# A nanobody against a LysR family transcriptional regulator

Target, a LysR family transcriptional regulator from Pseudomonadota: MDRLLSMAVFVSAVEEGSLVSAARRFGLSPSMAGKHVSAIEEQLKVRLLQRSTRKLTLTDVGRSYYTRCKRLLEEYEDANREAQDAQQSVHGILRVAAPTTFGALHLGRVVSNYLAEYHDVSIETR

Starting nanobody, numbered sequentially along the chain: QVQLVETGGGLVQAGGSLRLSCAASGSAFFNNNRGWFRQAPGKEREFVATITFITFRTYYADSVKGRFTISRDNGKNMVYLQMHSLKPEDTAIYYCAAGNPGGTRRAKGYDYWGQGTQVTVSS

This is the structural model for those sequences.
């Protein structure tokens, strides 16, 4: 069972208020969405959800786990994005290296170099 | 192999609305961010909107924020771009894209592209 997908299903079920809605978002059957959440509960030996016929109800552990999982999934997406942006900014670094050279000759460009310095990739010294 | 097909383009008066659809086929759909890009004649392809695979976060170009809405339906392998308050400067060929989990605002982050659908906004 894919752990990232299982966490994503759990987070979505909490936010949508139902396992059925979460299943739909991920192209899963409601049965498979339930299995994703149960797999987490089995591995952690905890109960995250209290099942009711009217609405999805979190346990106290479930509320805490949701908060942590939401941030973890967002950090996963951000990490992937930042890694790809850093690779693409190799080309931007080449252009910034030229302005950095021009910056040594033109002090007014120090401010524009702050935007490039977020990556500080010019320190990598190609 | 992944194929993306856009529909819903056309001619509309300024202030009007359109909804673009992007159907995906093939096996690489589920773990890809999905996006819309556009290209006006003589200009480079520019980012419009993206929606992420895991948390369904959305990102928009400043020029369309508040007017356009991206959504996805993984069960139907569909992505949508709902466009409201269209302006003549929105005139372009709109491309649907799918890419690795990190691709958001940059075209190079997307591996699969549709053929595009023309949107023309008359003044």
């Amino acid at each position: 069972m894919d752990r990232l997908l299982s966490m994503a299903v759990f987070v979505s079920a909490v936010e949508e208020g139902s396992l059925v809605s979460a299943a739909r978002r991920f192209g899963l059957s409601p049965s498979m969405a339930g299995k994703h959440v149960s797999a987490i509960e089995e591995q952690l030996k905890v109960r995250l959800l209290q099942r009711s016929t009217r609405k999805l109800t979190l346990t106290d552990v479930g509320r805490s786990y949701y908060t942590r999982c939401k941030r973890l999934l967002e950090e996963y997406e951000d990490a992937n994005r930042e890694a790809q942006d850093a690779q693409q900014s190799v080309h931007g670094i080449l252009r910034v290296a030229a302005p950095t050279t021009f910056g040594a000759l033109h002090l007014g460009r120090v401010v524009s170099n702050y935007l490039a310095e977020y990556h500080d990739v010019s320190i990598e010294t190609r | 192999q992944v194929q993306l097909v856009e529909t819903g383009g056309g001619l509309v008066q300024a202030g009007g609305s359109l909804r673009l659809s992007c159907a995906a086929s093939g096996s690489a759909f589920f773990n890809n961010n999905r996006g819309w890009f556009r290209q006006a004649p003589g200009k480079e392809r520019e980012f419009v909107a993206t929606i992420t695979f895991i948390t369904f976060r959305t990102y928009y170009a400043d020029s369309v924020k508040g007017r356009f809405t991206i959504s996805r339906d993984n069960g139907k392998n569909m992505v949508y771009l709902q466009m409201h308050s269209l302006k003549p400067e929105d005139t372009a060929i709109y491309y649907c894209a799918a890419g690795n989990p990190g691709g958001t605002r940059r075209a190079k982050g997307y591996d699969y592209w549709g053929q595009g659908t023309q949107v023309t906004v008359s003044s």

All structures and outcomes here were computed, and none was measured in an assay.

## Step 1: F53W + T104S

The starting nanobody was the first template, the design against which swaps were judged. Its F53, in CDR2, only grazed target F26 and E77, while T104, in CDR3, brushed target R81.

The F53W + T104S variant was predicted to be a better binder and became the template. W53 rested against F26, and S104 lay against target Q84, hydrogen-bonding to it through the backbone and also to target D85. A broader ring and a less hindered hydroxyl may both have helped.

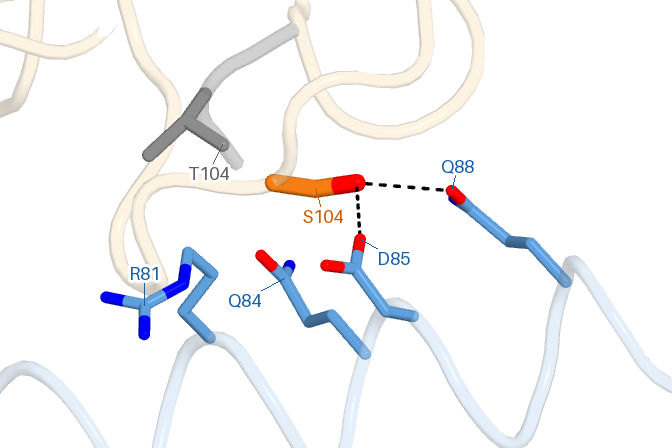
T104S near target R81, Q84, D85 and Q88, with the old side chain gray, the new one orange and target residues blue. Here and below, any dashes link polar atoms that lie close in one sampled model; the discussion ignores those that don't recur across predictions.

## Step 2: R57H + G103N

Binder R57 formed salt bridges with target E77 and D78 and hydrogen-bonded to the backbone of target E74, though it lay near the positive R81. The backbone of binder G103 bonded to target Q84.

According to the model, the pair likely diminished binding greatly, so the template stayed. H57 scarcely reached E77, while N103 bonded to the E77 backbone and leaned on R81. Histidine, shorter and mostly neutral, probably could not replace arginine among these acids.

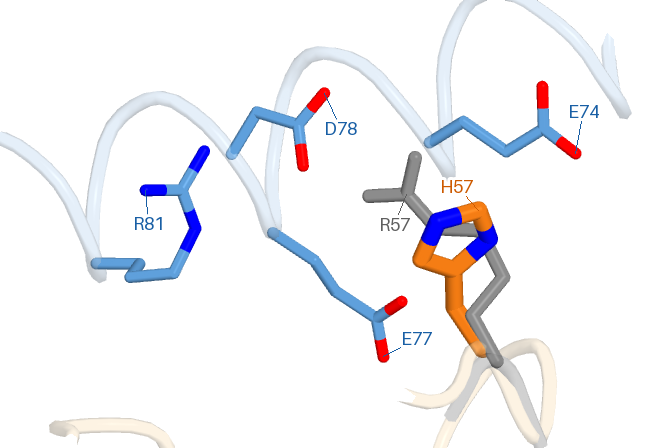
R57H beside target E74, E77, D78 and R81.

## Step 3: I54L + T55R

Binder I54 sat against target L73, Y76 and E77. Binder T55 touched L73, hydrogen-bonded to E77 and made backbone bonds to E77 and target R25.

This set outperformed the template in the prediction and replaced it. L54 additionally reached target L4. R55 stretched along target V11, K70, L73, E74 and E77 and formed salt bridges with target E15 and E74. Fuller nonpolar contact and the new charge pairs plausibly outweighed the nearness of positive K70 and the loss of binder S104's backbone bond to Q84.

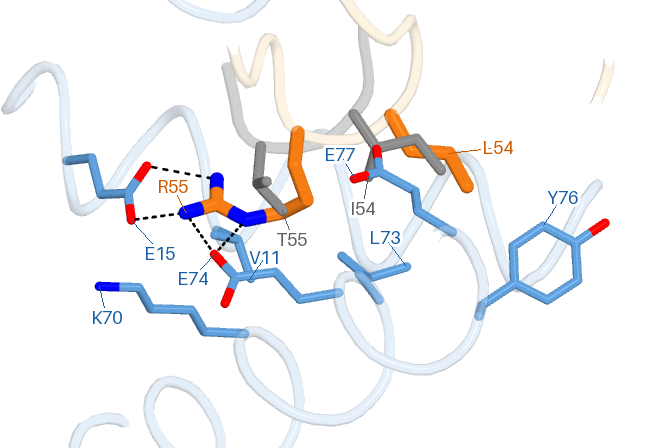
I54L and T55R among target V11, E15, K70, L73, E74, Y76 and E77.

## Step 4: R55T + G102P

Binder R55 bridged target E15 and E74, and the backbone of binder G102 hydrogen-bonded to target Q84.

With these swaps, the nanobody was expected to be a looser partner, and they were dropped. T55 bonded to target E77 but made no salt bridges, while P102 touched target N80 and lacked the Q84 bond. The result fitted a useful role for R55, although proline may also have hurt by constraining CDR3.

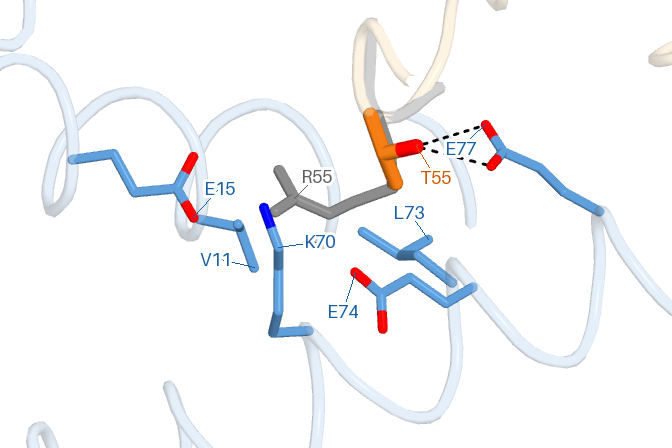
R55T with target V11, E15, K70, L73, E74 and E77.

## Step 5: R57Y + N100R

Binder R57 paired with target E77 and D78, and binder N100 hydrogen-bonded to target Q84.

The computed verdict was that binding worsened sharply, and the template stood. Y57 touched and hydrogen-bonded to target E74 but could not supply the salt bridges. R100 found no stable partner, and binder R55 lost some of its packing. Positive charge added in CDR3 apparently could not make up for its removal from the acidic patch.

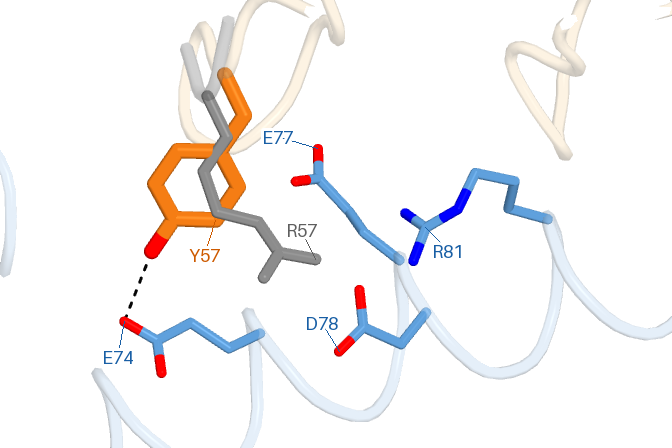
R57Y near target E74, E77, D78 and R81.

## Step 6: F30S + G109N

Binder F30, in CDR1, only skimmed target F26, and binder G109 had marginal contact with target Q84 and Q88.

The variant was modelled as a better binder and became the template. S30 made no lasting contact, but N109 lay against Q84 and hydrogen-bonded to Q88. The backbone of binder G102 switched from Q84 to the backbone of target R81, while binder G103 and S104 gained backbone bonds to Q84. A better-seated CDR3 may explain the gain, though neither swap was tested alone.

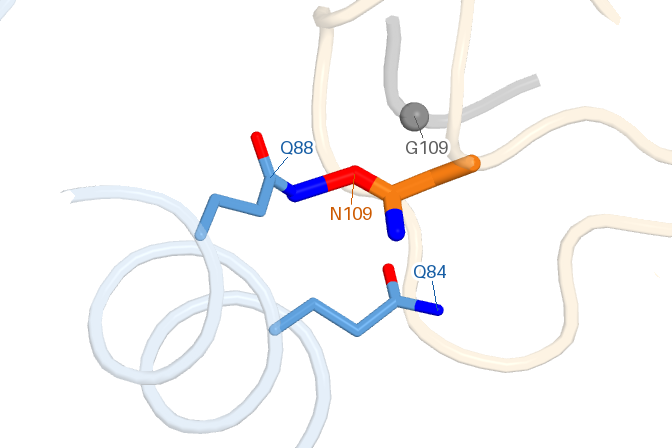
G109N beside target Q84 and Q88.

## Step 7: F56I + G102Y

Binder F56 lay against target R25 and F26, and binder G102 shared a main-chain hydrogen bond with target R81.

The prediction indicated greatly diminished binding, so neither swap was kept. I56 retained R25 but lost F26. Y102 spread over target Y76, E77, N80 and R81, yet binder G103 and S104 lost their backbone bonds to Q84, and binder L54 left target L4. The bulky ring may have displaced the loop, and the lost aromatic contact may have added to the cost.

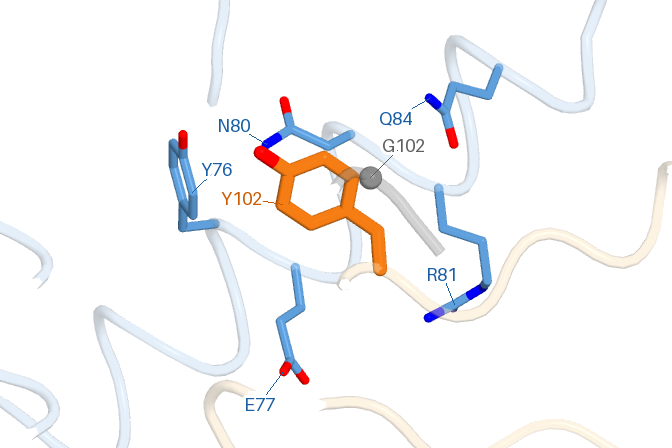
G102Y with target Y76, E77, N80, R81 and Q84, the old binder overlaid on the new pose.

## Step 8: L54N + N109T

Binder L54 nestled among target L4, L73 and Y76. Binder N109 touched target Q84 and bonded to Q88.

This set fell far below the template in predicted binding and was discarded. The variant could not be placed reliably on the target, so no new contacts could be read. A polar amide in leucine's nonpolar surroundings was a plausible cause.

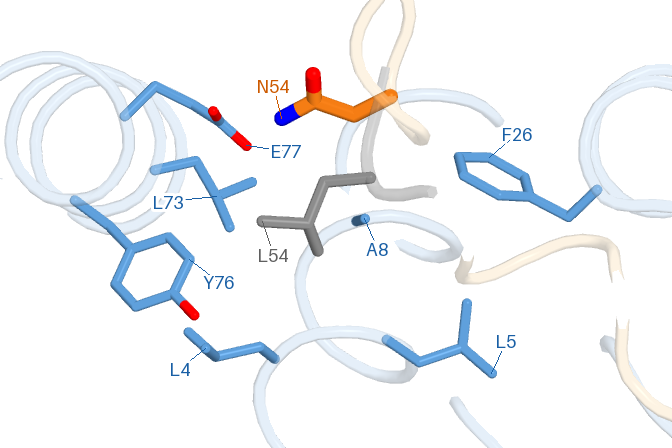
L54N with target L4, L5, A8, F26, L73, Y76 and E77.

## Step 9: L54D + G102H

Binder L54 occupied the patch formed by target L4, L73 and Y76, while binder G102 bonded to the backbone of target R81.

So altered, the nanobody was expected to be a much looser partner, and the template stayed. Its placement was again uncertain. Aspartate would be costly to bury, especially near the negative target E77, and histidine could have crowded CDR3.

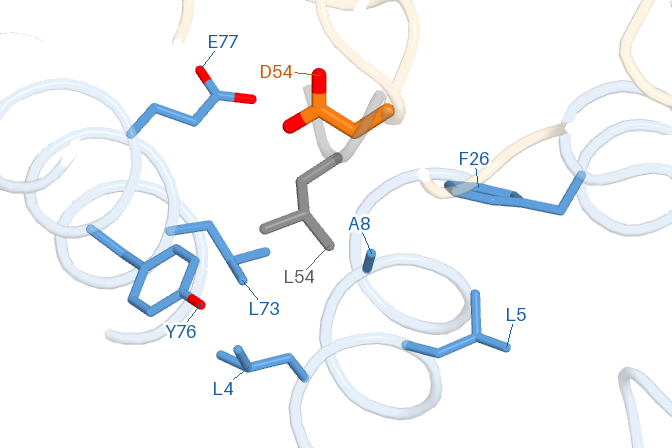
L54D with target L4, L5, A8, F26, L73, Y76 and E77, the variant overlaid on the earlier design's pose.

## Step 10: R57L + S104Y

Binder R57 engaged target E74, E77 and D78, and binder S104 hydrogen-bonded to target Q84 and D85.

Computed binding worsened greatly, and both swaps were set aside. L57 merely rested on E77. Y104 bonded to the E77 backbone and covered target N80, R81 and Q84, but the D85 bond vanished, as did bonds from binder N100 and G102. Added bulk seemed a poor trade for salt bridges and well-placed hydrogen bonds.

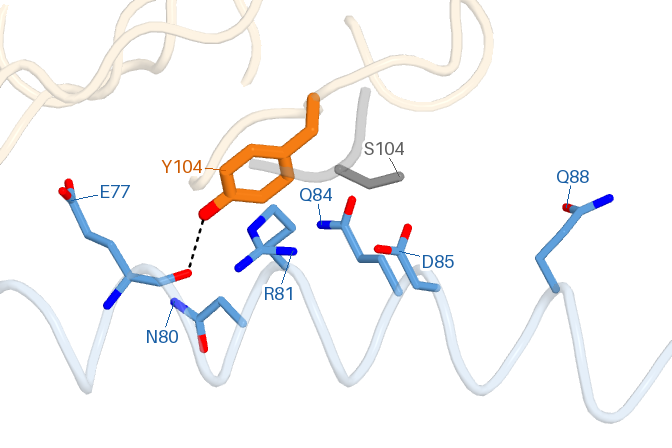
S104Y among target E77, N80, R81, Q84, D85 and Q88.

## Step 11: R106S + N109G

Binder R106 and N109 both hydrogen-bonded to target Q88, and N109 also touched target Q84.

The variant was predicted to be about as good a binder as the template, which was retained. Both new residues made only faint contact, and binder N100 lost its bond to Q84. These bonds therefore looked dispensable, which cast doubt on N109's own contacts as the source of the gain in step 6.

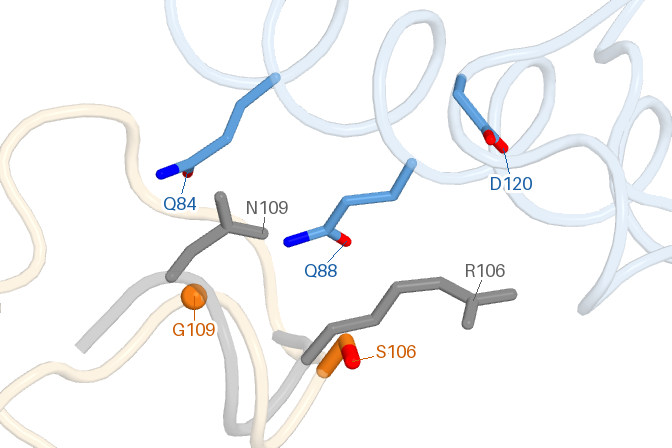
R106S and N109G with target Q84, Q88 and D120.

## Step 12: T52L + R57Y

Binder T52 touched and hydrogen-bonded to target E77, which also formed a salt bridge with binder R57.

The model suggested that the pair diminished binding severely, so the template was unchanged. No dependable arrangement of the complex emerged. Removing both a hydroxyl and a positive charge probably left the E77 carboxylate poorly satisfied.

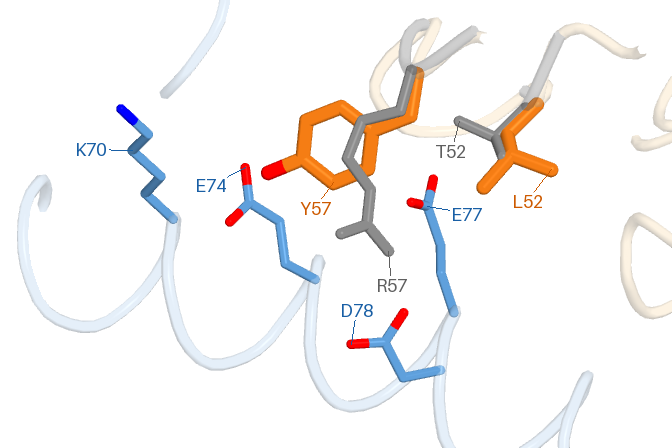
T52L and R57Y with target K70, E74, E77 and D78, the variant overlaid on the earlier design's pose.

## Step 13: P101G + G103A

Binder P101 lightly touched target N80 and Q84, and the backbone of binder G103 bonded to Q84.

This set underperformed the template in the prediction and was dropped. G101 stayed peripheral, and A103 only brushed target R81. Binder residues 100, 103 and 104 lost bonds to Q84, while G102 traded R81 for Q84. The loop's shape may have depended on proline's rigidity, glycine's freedom, or both.

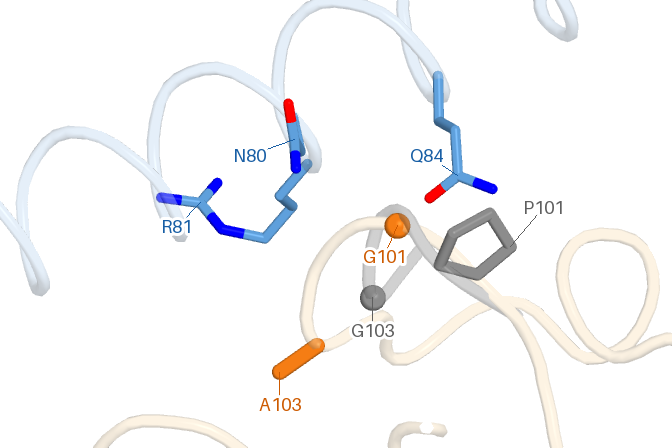
P101G and G103A near target N80, R81 and Q84.

## Step 14: G102P + N109Y

Binder G102 bonded to the backbone of target R81, and binder N109 contacted target Q84 and Q88.

With these swaps, the target was expected to find the nanobody a looser partner, and the template remained. Y109 lay against Q84 and bonded to its backbone. P102 touched target N80, but the R81 bond disappeared, along with bonds from binder N100 and G103 to Q84. Proline, restricted in shape and lacking a backbone NH, was the likelier cause, having also featured in step 4.

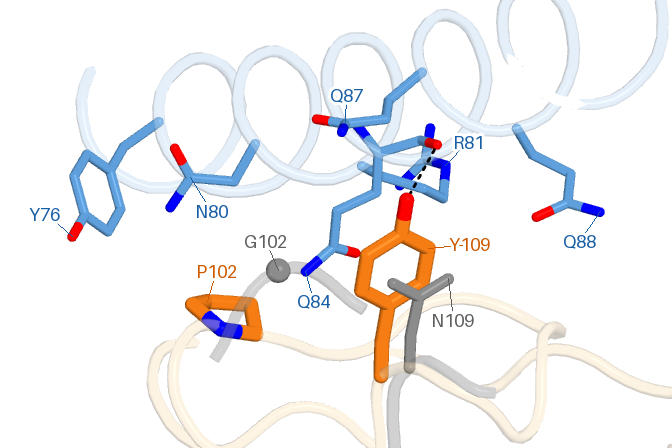
G102P and N109Y with target Y76, N80, R81, Q84, Q87 and Q88.

## Step 15: T52V + R106K

Binder T52 hydrogen-bonded to target E77, and binder R106 touched and bonded to target Q88.

The predicted verdict was much worsened binding, and the pair was rejected. K106 still bonded to Q88, whereas V52 touched E77 without a hydrogen bond. Because valine is nearly threonine's shape, and position 106 had tolerated serine, the missing hydroxyl was the most likely explanation.

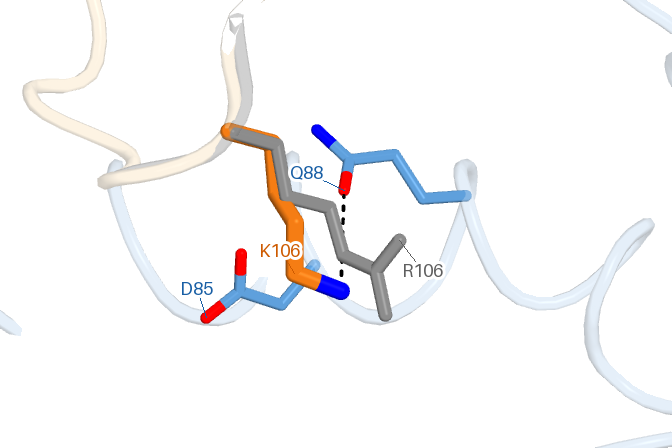
R106K beside target D85 and Q88, the old binder overlaid on the new pose.

## Step 16: R55G + G102N

Binder R55 ran along target V11 and L73 and bridged target E15 and E74. Binder G102 bonded to the backbone of target R81.

The variant was computed to be a far worse binder, leaving the template in place. Its position on the target was too uncertain to interpret. Glycine would have surrendered both the packing and the charge of R55, though asparagine at 102 may have contributed too.

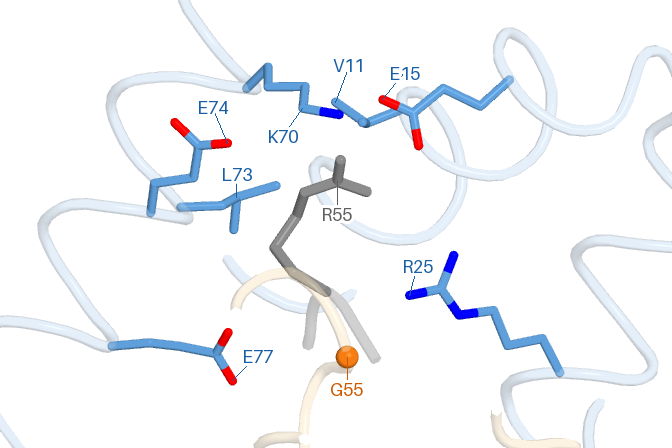
R55G with target V11, E15, R25, K70, L73, E74 and E77.

## Step 17: R106D + N109Y

Binder R106 and N109 each hydrogen-bonded to target Q88, with N109 also resting on target Q84.

According to the model, the pair likely had little effect on binding, and the template was kept. D106 still touched Q88, and Y109 lay against Q84 and bonded to target Q87. Tolerance of a charge reversal suggested a permissive edge to the interface, and the result pointed further toward proline as the trouble in step 14.

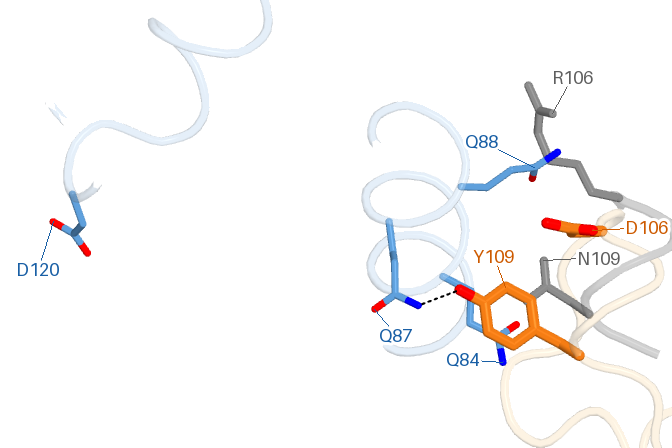
R106D and N109Y with target Q84, Q87, Q88 and D120.

## What the target wants from a binder

The best design came from step 6 and carried F30S + F53W + I54L + T55R + T104S + G109N. It was predicted to bind far better than the starting nanobody, with a confidently modelled interface.

Its sequence: QVQLVETGGGLVQAGGSLRLSCAASGSAFSNNNRGWFRQAPGKEREFVATITWLRFRTYYADSVKGRFTISRDNGKNMVYLQMHSLKPEDTAIYYCAAGNPGGSRRAKNYDYWGQGTQVTVSS

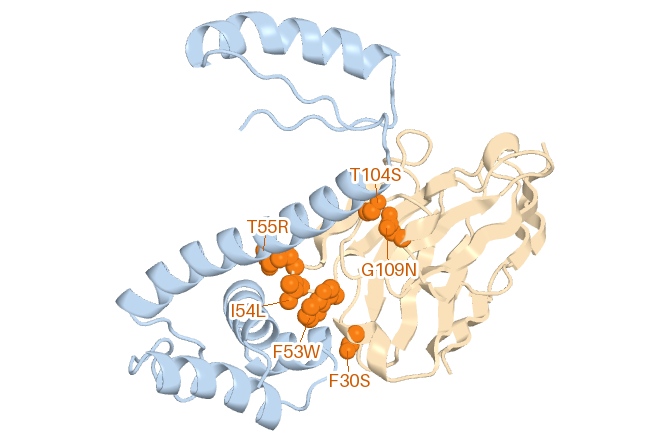
The whole final complex, with the target pale blue, the binder pale orange and side chains that differ from the start as orange spheres.

Since swaps always came in pairs, the preferences at single positions remain inferences. The predictions favored an interface carried by CDR2: a hydroxyl at binder 52 for target E77, a nonpolar leucine at 54 for target L4, L73 and Y76, and arginines at 55 and 57 for target E15, E74, E77 and D78. Phenylalanine at binder 56, against target R25 and F26, also appeared worth keeping.

In CDR3, they favored P101 followed by the small G102, G103 and S104, which let the loop hydrogen-bond along target R81, Q84 and D85. Binder positions 106 and 109 accepted varied side chains.

The predictions argued against losing the hydroxyl at 52 or either CDR2 arginine, placing a polar or acidic residue at 54, and adding proline or bulk at 102 to 104, even where a larger side chain touched more of the target.